Nanobody substitutions against a bacterial 4a-hydroxytetrahydrobiopterin dehydratase

The target was 4a-hydroxytetrahydrobiopterin dehydratase from Pseudomonadota, an enzyme that helps recycle the pterin cofactor used by aromatic amino acid hydroxylases; the chain modelled may be one domain of it. The binder was a nanobody of 120 residues. Structures and outcomes here were all computed, and no binding was measured. Residues are numbered sequentially along each chain.

Target sequence: MNDDFQGWERRDKPPTLFRRFAFAQYAQTRAFLDALSALSEEIQRHPQNINFGTTYVNITIGAVDDTALSAEDEQFAGRIAALAERGE

Starting nanobody: QVQLQESGGGLVQPGGSLRLSCAASGSTSGIKNRGWYRQDPGKGRELVALITNFGMPMYAGSVKGRFTISRDNAKNTVYLEMSSLKPEDTAVYYCNAKRQRRGEPSEDFWGQGTQVTVSS

The predicted pose of the binder on its target:
Amino acid sequence: MNDDFQGWERRDKPPTLFRRFAFAQYAQTRAFLDALSALSEEIQRHPQNINFGTTYVNITIGAVDDTALSAEDEQFAGRIAALAERGE
Amino acid sequence: QVQLQESGGGLVQPGGSLRLSCAASGSTSGIKNRGWYRQDPGKGRELVALITNFGMPMYAGSVKGRFTISRDNAKNTVYLEMSSLKPEDTAVYYCNAKRQRRGEPSEDFWGQGTQVTVSS
């Protein structure tokens, strides 16, 4: 069992948070991508990696090197999760 | 009115590379995300990649690690660098721009499409 942070999987090497978000259909998946784009622009941060399919979005937060996760990374993860819960 | 023009499609062997370009002209105020979709005959359009105004890329899992989206804001152009191409990447590729303004429905604009064929 991996250590979780508010629904995110903690990974090592490098230290990152990973989460797969699932949606019922493409319209919700695309709406989430648009909301994520708006949030990232607002706070001037973006995930290390975003990949998606018709009904999912996988997000990795953290540096590509061994830099430790910051409080800002964790706050960002929390805000992203809130977008998915509100159905954006 | 926003006009989008794709270029760079063609026939290529498996493992090959292509670079698609999408130039935007006209009233581009309010354009947020630019992207690429592709469509197989008889199927709906599939989102392949998106990029935001500040350069945040997003990729379909099927093309991650092989495709790179980028933009040149001075030329009002987005690019899709496609490498390690597979027969399943064969499709008509459409560029897309989405206008989002406060208090208005979003608008999608599309190019005419450019054919990419990956075949030996």
């Amino acid at each position: 069992m991996n250590d979780d942070f508010q629904g995110w999987e903690r990974r090592d090497k490098p230290p990152t948070l990973f989460r797969r978000f699932a949606f019922a259909q493409y319209a919700q998946t695309r709406a989430f991508l648009d909301a994520l784009s708006a949030l990232s622009e607002e706070i001037q941060r973006h995930p290390q990696n975003i990949n998606f399919g018709t009904t999912y979005v996988n997000i990795t937060i953290g540096a590509v090197d061994d830099t430790a996760l910051s409080a800002e990374d964790e706050q960002f993860a929390g805000r992203i999760a809130a977008l998915a819960e509100r159905g954006e | 009115q926003v006009q989008l023009q794709e270029s760079g499609g063609g026939l290529v062997q498996p493992g090959g590379s292509l670079r698609l370009s999408c130039a935007a002209s006209g009233s581009t105020s309010g354009i947020k995300n630019r992207g690429w979709y592709r469509q197989d005959p008889g199927k709906g359009r599939e989102l392949v990649a998106l990029i935001t105004n500040f350069g945040m890329p997003m990729y379909a899992g099927s093309v991650k690690g092989r495709f790179t989206i980028s933009r040149d804001n001075a030329k009002n152009t987005v690019y899709l660098e496609m490498s390690s191409l597979k027969p399943e990447d064969t499709a008509v590729y459409y560029c897309n721009a989405k206008r989002q303004r406060r208090g208005e429905p979003s608008e999608d604009f599309w190019g005419q499409g450019t054919q990419v064929t990956v075949s030996s």

The site on the target combined a helical face (Y26, R30, L33, D34, L36, S37, S40 and E41), a strand (N49 to F52, with Y56 on another stretch) and the loop residues H46 and P47. It therefore offered greasy patches beside charged ones. In the starting nanobody, L47, L50, M56 and M58 covered much of the nonpolar surface, and F54 lay against S40 and E41. N33 hydrogen-bonded to D34 and S37, Y37 to Y26 and R30, and K98 formed a salt bridge with D34 while sitting close to the like-charged R30. The backbones of Y59 and G61 paired with the target strand.

The first mutant carried R34→M/N53→D/K98→L/S106→R. Once these were introduced, the interaction between binder and target was predicted to strengthen, and all four were carried forward. K98 had bridged D34 near R30; L98 only grazed D34, while the new R106 took over the salt bridge. D53 came near E41, a like charge, and position 34 had no steady contact before or after. Moving the positive charge from 98 to 106 probably suited D34, but the four substitutions were not separated.

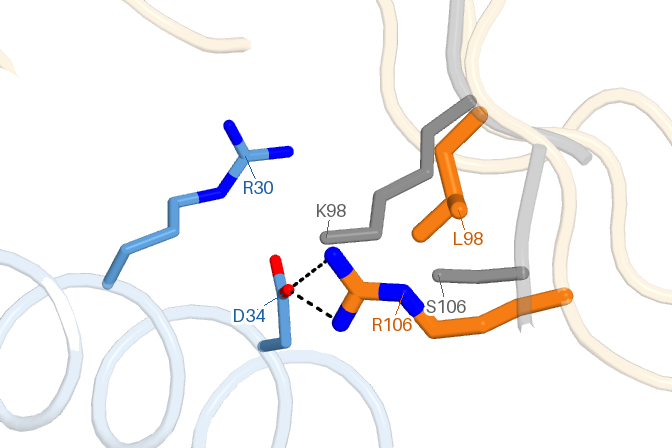
Close-up of K98→L and S106→R near target residues R30 and D34, with the old side chains gray, the new ones orange and the target blue. These views use one predicted model apiece and draw its polar contacts as dashes; the text goes by what most predictions agree on, which may be fewer bonds.

Next came P57→A/R106→E. In terms of binding the target, this pair presumably made the binder far inferior to the best design so far, and it was dropped. P57 had only brushed I50, whereas R106 had held D34 through a salt bridge. The mutant gave no reliable binding arrangement. An acid at 106 would probably repel D34, though P57→A was changed alongside it.

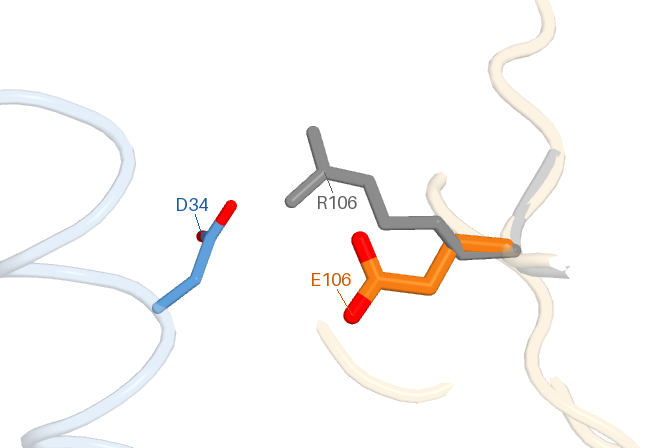
Close-up of R106→E near target residue D34, with the mutant laid onto the earlier design's pose.

The following mutant had one substitution, F54→D. The complex it formed with the target was likely much looser than with the best design so far, so F54 stayed. The phenylalanine had lain against S40 and E41; with aspartate, no dependable placement was predicted. A negative charge beside E41 was probably unwelcome, and here no other change could share the blame.

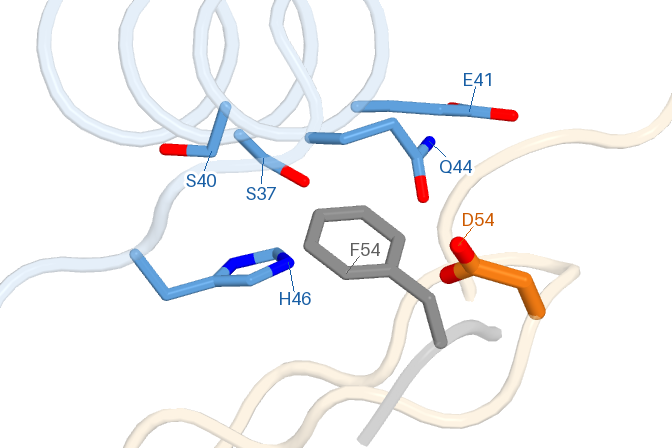
Close-up of F54→D near target residues S37, S40, E41, Q44 and H46.

K32→E/M58→I was then tried. The pair was predicted to weaken binding severely and was not kept. K32 had formed a salt bridge with E41, and M58 had rested on L33, I50 and F52. Neither contact could be traced in the mutant, whose pose was uncertain. Reversing the charge opposite E41 probably hurt, but the share due to M58→I remained unknown.

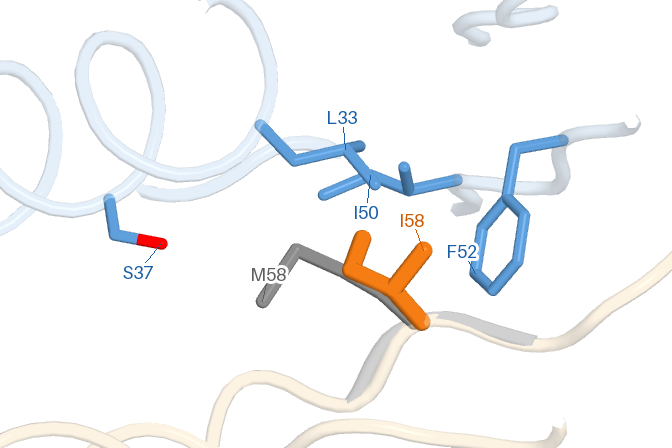
Close-up of M58→I near target residues L33, S37, I50 and F52, with the mutant laid onto the earlier design's pose.

The next mutant carried N96→D alone. With it, the predicted affinity of the binder for the target fell, and N96 was retained. The asparagine had only grazed R30, while the aspartate formed a salt bridge with it. The contacts do not explain the loss: the mutant gained an apparently favorable charge pair and still came out behind.

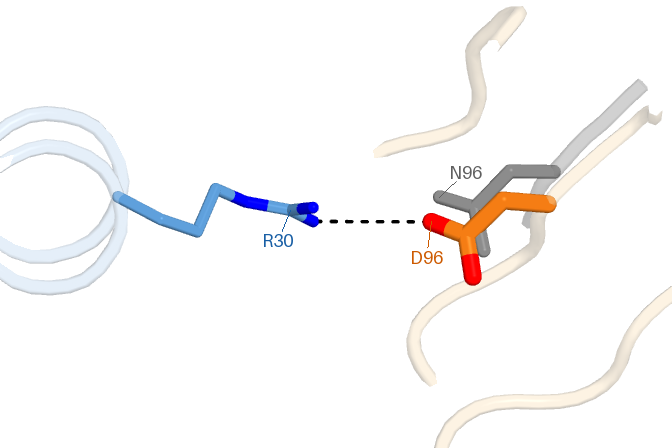
Close-up of N96→D near target residue R30.

L98→F/R106→K followed. The pair was predicted to leave the nanobody a weaker binder, and neither substitution was kept. F98 lost the light touch on D34, K106 lost both the salt bridge and the packing there, and L50 no longer rested on R30. Lysine has arginine's charge but a different shape and reach, which may be why it did not replace R106; the effect of F98 was not isolated.

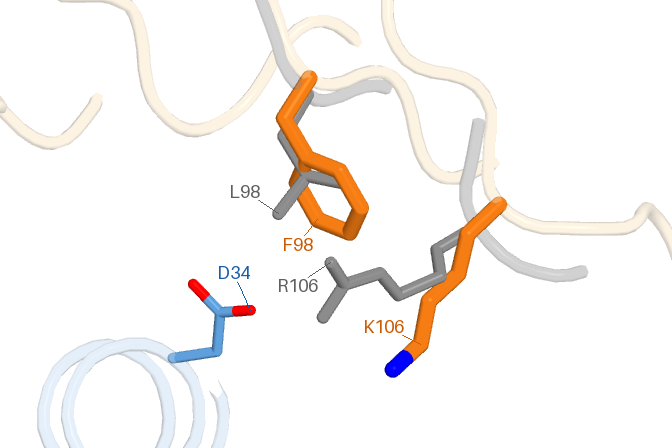
Close-up of L98→F and R106→K near target residue D34.

Then came T52→A/R102→P. Once both were introduced, the interaction between binder and target was predicted to strengthen, and both were carried forward. T52 had packed against S37, which A52 merely grazed, while position 102 had no steady contact either way. Elsewhere, F54 now reached S37 and L98 settled against D34, although K32 lost its salt bridge with E41. The smaller alanine may have let neighboring side chains come closer, but R102→P could also have contributed.

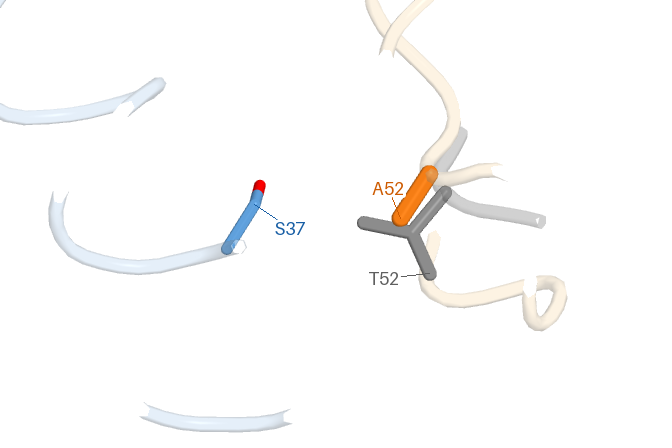
Close-up of T52→A near target residue S37.

The next mutant combined F54→S/M56→K/N96→F/R106→H. In terms of binding the target, it was presumably far inferior to the best design so far, and it was set aside. It put at risk the contacts of F54 with S37, S40 and E41, those of M56 with S37, S40, H46 and I50, the hydrogen bond from N96 to R30, and the salt bridge from R106 to D34. No trustworthy pose emerged. Trading two large nonpolar side chains for polar ones was probably costly, though the four effects cannot be divided.

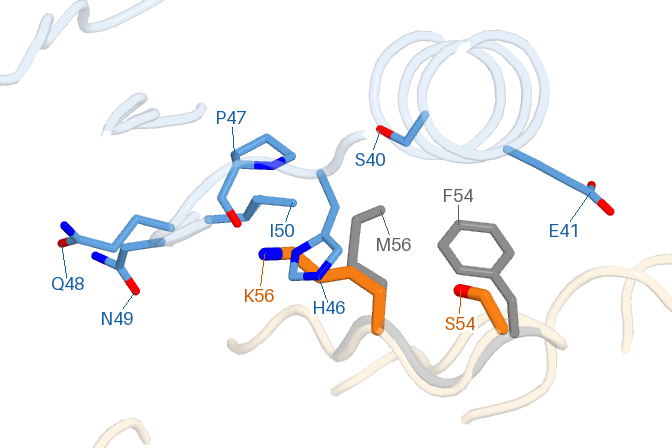
Close-up of F54→S and M56→K near target residues S40, E41, H46, P47, Q48, N49 and I50, with the mutant laid onto the earlier design's pose.

N33→D/A52→T/D53→N/M58→I was tested next. The complex was likely much looser than with the best design so far, and nothing was carried over. N33 had hydrogen-bonded to D34 and S37, and M58 had covered L33, I50 and F52; the mutant's own contacts could not be assigned. An acid at 33 would probably repel D34. T52 and N53 had both been present in the starting nanobody, but their part here was not isolated.

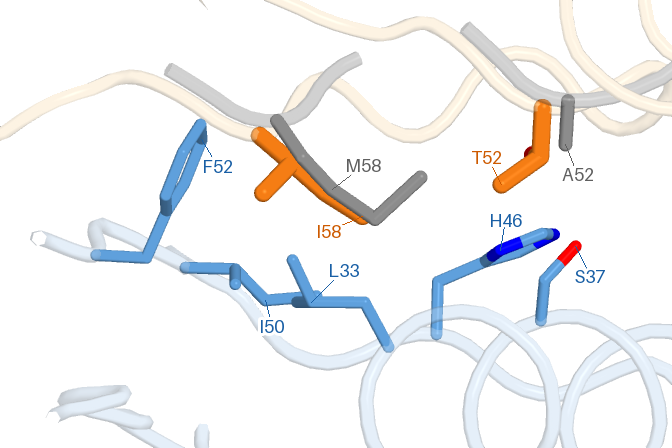
Close-up of A52→T and M58→I near target residues L33, S37, H46, I50 and F52.

Another mutant carried D53→K/F54→Y/M58→V/D108→E. It was predicted to weaken binding greatly, and the best design so far stood. D53 had sat near the like-charged E41, F54 on S37, S40 and E41, and M58 on L33, I50 and F52, while D108 only brushed R30. The model found no convincing arrangement. Valine is smaller than methionine and may have covered the nonpolar patch less well, but any of the four could have mattered.

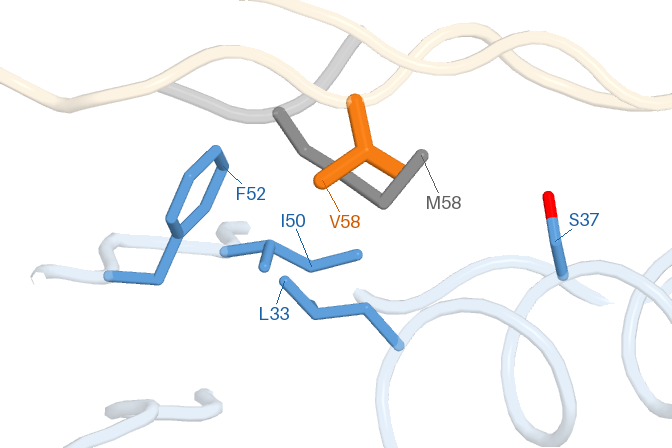
Close-up of M58→V near target residues L33, S37, I50 and F52.

Next was N33→E/L50→E/M56→L/Y59→H. With these four, the predicted affinity of the binder for the target fell steeply, and all were dropped. N33 had bonded to D34 and S37, L50 had covered R30 and L33, M56 had filled the area around S37, S40, H46 and I50, and the backbone of Y59 had paired with F52. The mutant's pose was too uncertain to read. A second acid close to D34, from position 33, was probably unfavorable, but the other changes confound the result.

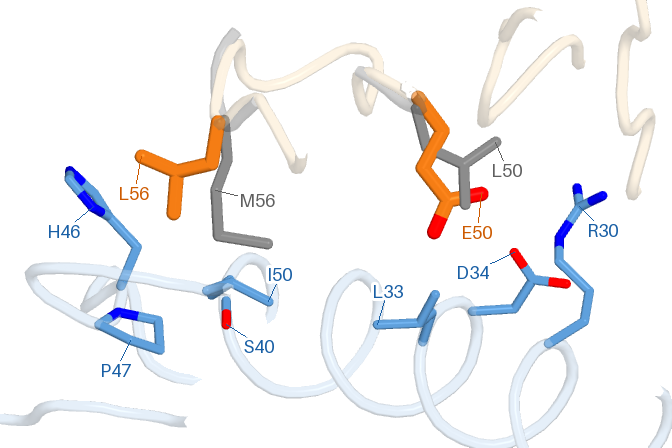
Close-up of L50→E and M56→L near target residues R30, L33, D34, S40, H46, P47 and I50, with the mutant laid onto the earlier design's pose.

Y59→G was then made alone. It was predicted to leave the nanobody an equally good binder, so Y59 was kept. The backbone at 59 still hydrogen-bonded to F52 and also to I50, while K64 lost a hydrogen bond to N49. The tyrosine side chain was probably dispensable because the contact there came from the backbone.

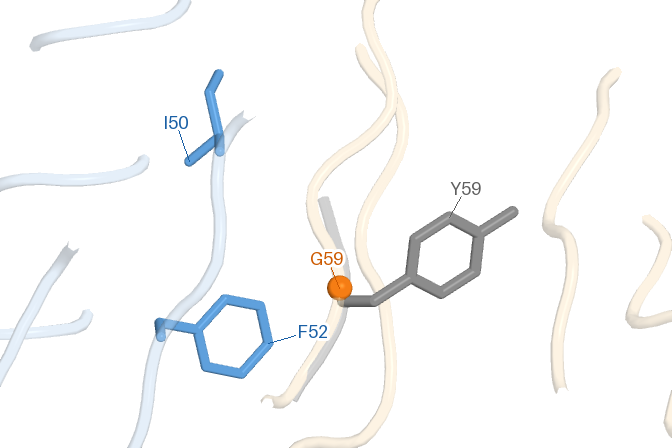
Close-up of Y59→G near target residues I50 and F52.

N33→L was also made alone. Once it was introduced, the interaction between binder and target was predicted to strengthen, and L33 was carried forward. The asparagine's hydrogen bonds to D34 and S37 gave way to packing on the same two residues. K32 regained its salt bridge with E41, while N96 lost its hydrogen bond to R30. The larger nonpolar side chain probably filled this spot better.

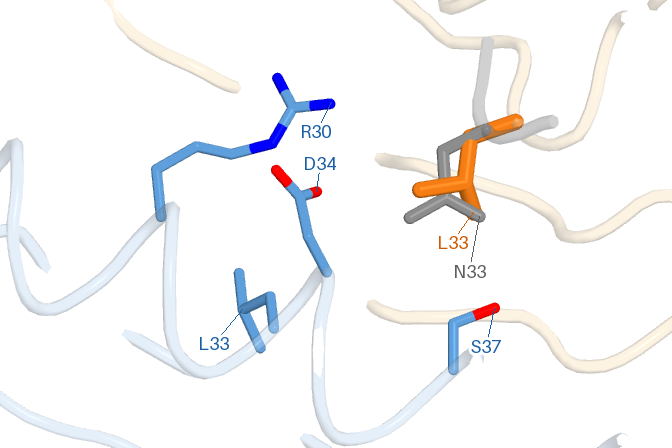
Close-up of N33→L near target residues R30, L33, D34 and S37.

L33→V/A52→R came next. In terms of binding the target, the pair presumably made the binder far inferior to the best design so far, and it was rejected. L33 had packed on D34 and S37, and A52 had just grazed S37; the mutant had no firm pose. A long, charged arginine was probably too bulky where alanine had sat, although the smaller valine at 33 may have added to the loss.

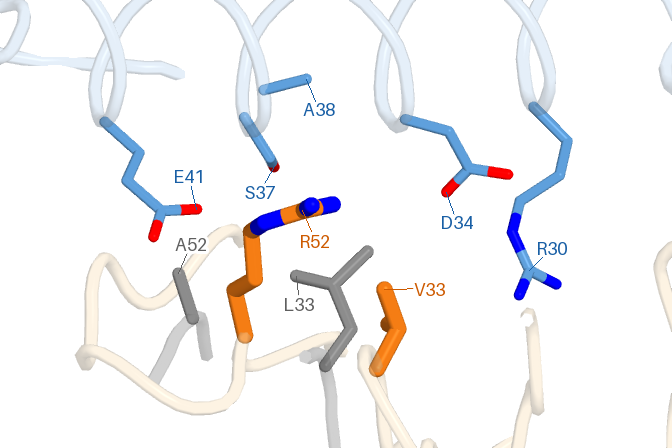
Close-up of L33→V and A52→R near target residues R30, D34, S37, A38 and E41.

The next pair was F54→G/Y59→S. The complex was likely much looser than with the best design so far, and neither substitution was kept. F54 had covered S37, S40, E41 and H46, whereas G54 only touched E41. The backbone at 59 kept its bonds to I50 and F52, but the K32 salt bridge and the K64 hydrogen bond to N49 were lost. Removing the aromatic ring was probably the main cost, since Y59→G had been tolerated.

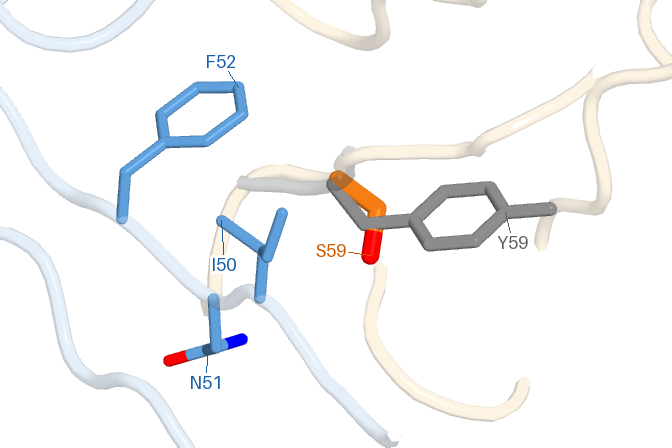
Close-up of Y59→S near target residues I50, N51 and F52.

L50→Q/M56→Y/P57→F/Y59→R followed. The set was predicted to weaken binding greatly, and none of it was kept. L50 had rested on R30 and L33, M56 on S37, S40, H46 and I50, and P57 had barely met I50. No settled pose replaced these contacts. Polar glutamine probably suited the area by L33 less well than leucine, but the separate effects are unknown.

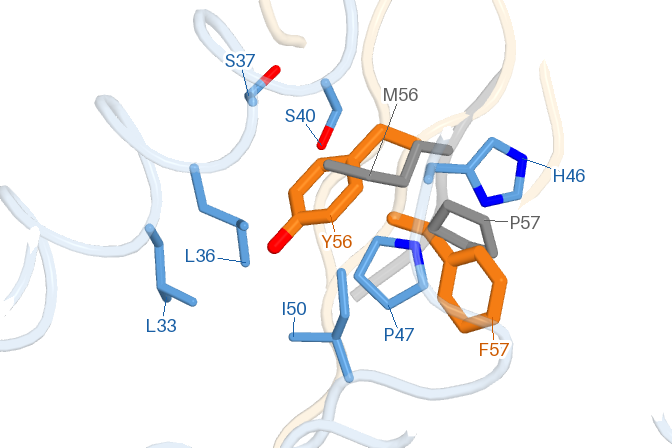
Close-up of M56→Y and P57→F near target residues L33, L36, S37, S40, H46, P47 and I50, with the mutant laid onto the earlier design's pose.

M56→E/Y59→L/N96→Y/R106→K was also tried. With it, the predicted affinity of the binder for the target dropped sharply, and the set was discarded. M56 had packed on S37, S40, H46 and I50, and R106 had both packed on and bridged D34; the mutant's contacts could not be resolved. A charged glutamate was probably a poor replacement for nonpolar methionine beside I50, though R106→K may also have contributed.

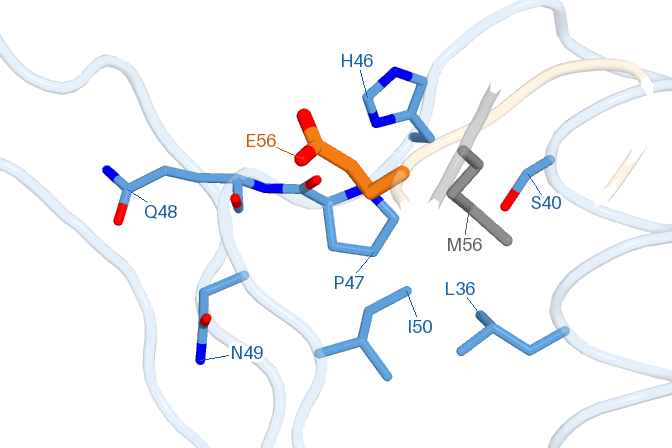
Close-up of M56→E near target residues L36, S40, H46, P47, Q48, N49 and I50, with the mutant laid onto the earlier design's pose.

The best design overall was therefore the N33→L mutant, which also held R34→M, T52→A, N53→D, K98→L, R102→P and S106→R. It was predicted to bind far better than the starting nanobody, with a confidently modelled interface.

Best nanobody: QVQLQESGGGLVQPGGSLRLSCAASGSTSGIKLMGWYRQDPGKGRELVALIADFGMPMYAGSVKGRFTISRDNAKNTVYLEMSSLKPEDTAVYYCNALRQRPGEPREDFWGQGTQVTVSS

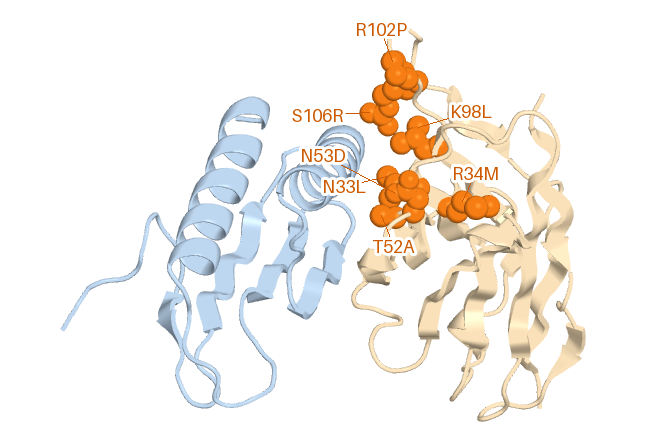
The whole complex, with the target pale blue, the binder pale orange and the side chains that differ from the start shown as orange spheres.

For this target, the predictions favor a binder with a nonpolar core and a few well-placed charges. Leucine at 33 packs on D34 and S37, and it was the one gain traced to a single substitution; acids there appeared only in losing combinations. Leucines at 47 and 50 and methionines at 56 and 58 cover the greasy surface around Y26, L33, I50 and F52. Every replacement tried at 50, 56 or 58 came with a predicted loss, but always in company, so the need for those exact residues is likely rather than shown. Position 54 wants a large aromatic: aspartate alone was predicted to be very damaging, and even tyrosine sat in a losing set.

Among the charges, arginine at 106 suits D34, and neither lysine, histidine nor glutamate matched it in the combinations tried. Lysine at 32 can pair with E41. Position 52 seems to prefer a small residue, with arginine best avoided. At 59 the backbone matters more than the side chain, and the framework contacts of Y37, A60, G61 and K64 are worth preserving. Two cautions remain: an added salt bridge need not help, as N96→D showed, and D53 persists in the best design despite its like-charged neighbor E41, so its own contribution is unknown.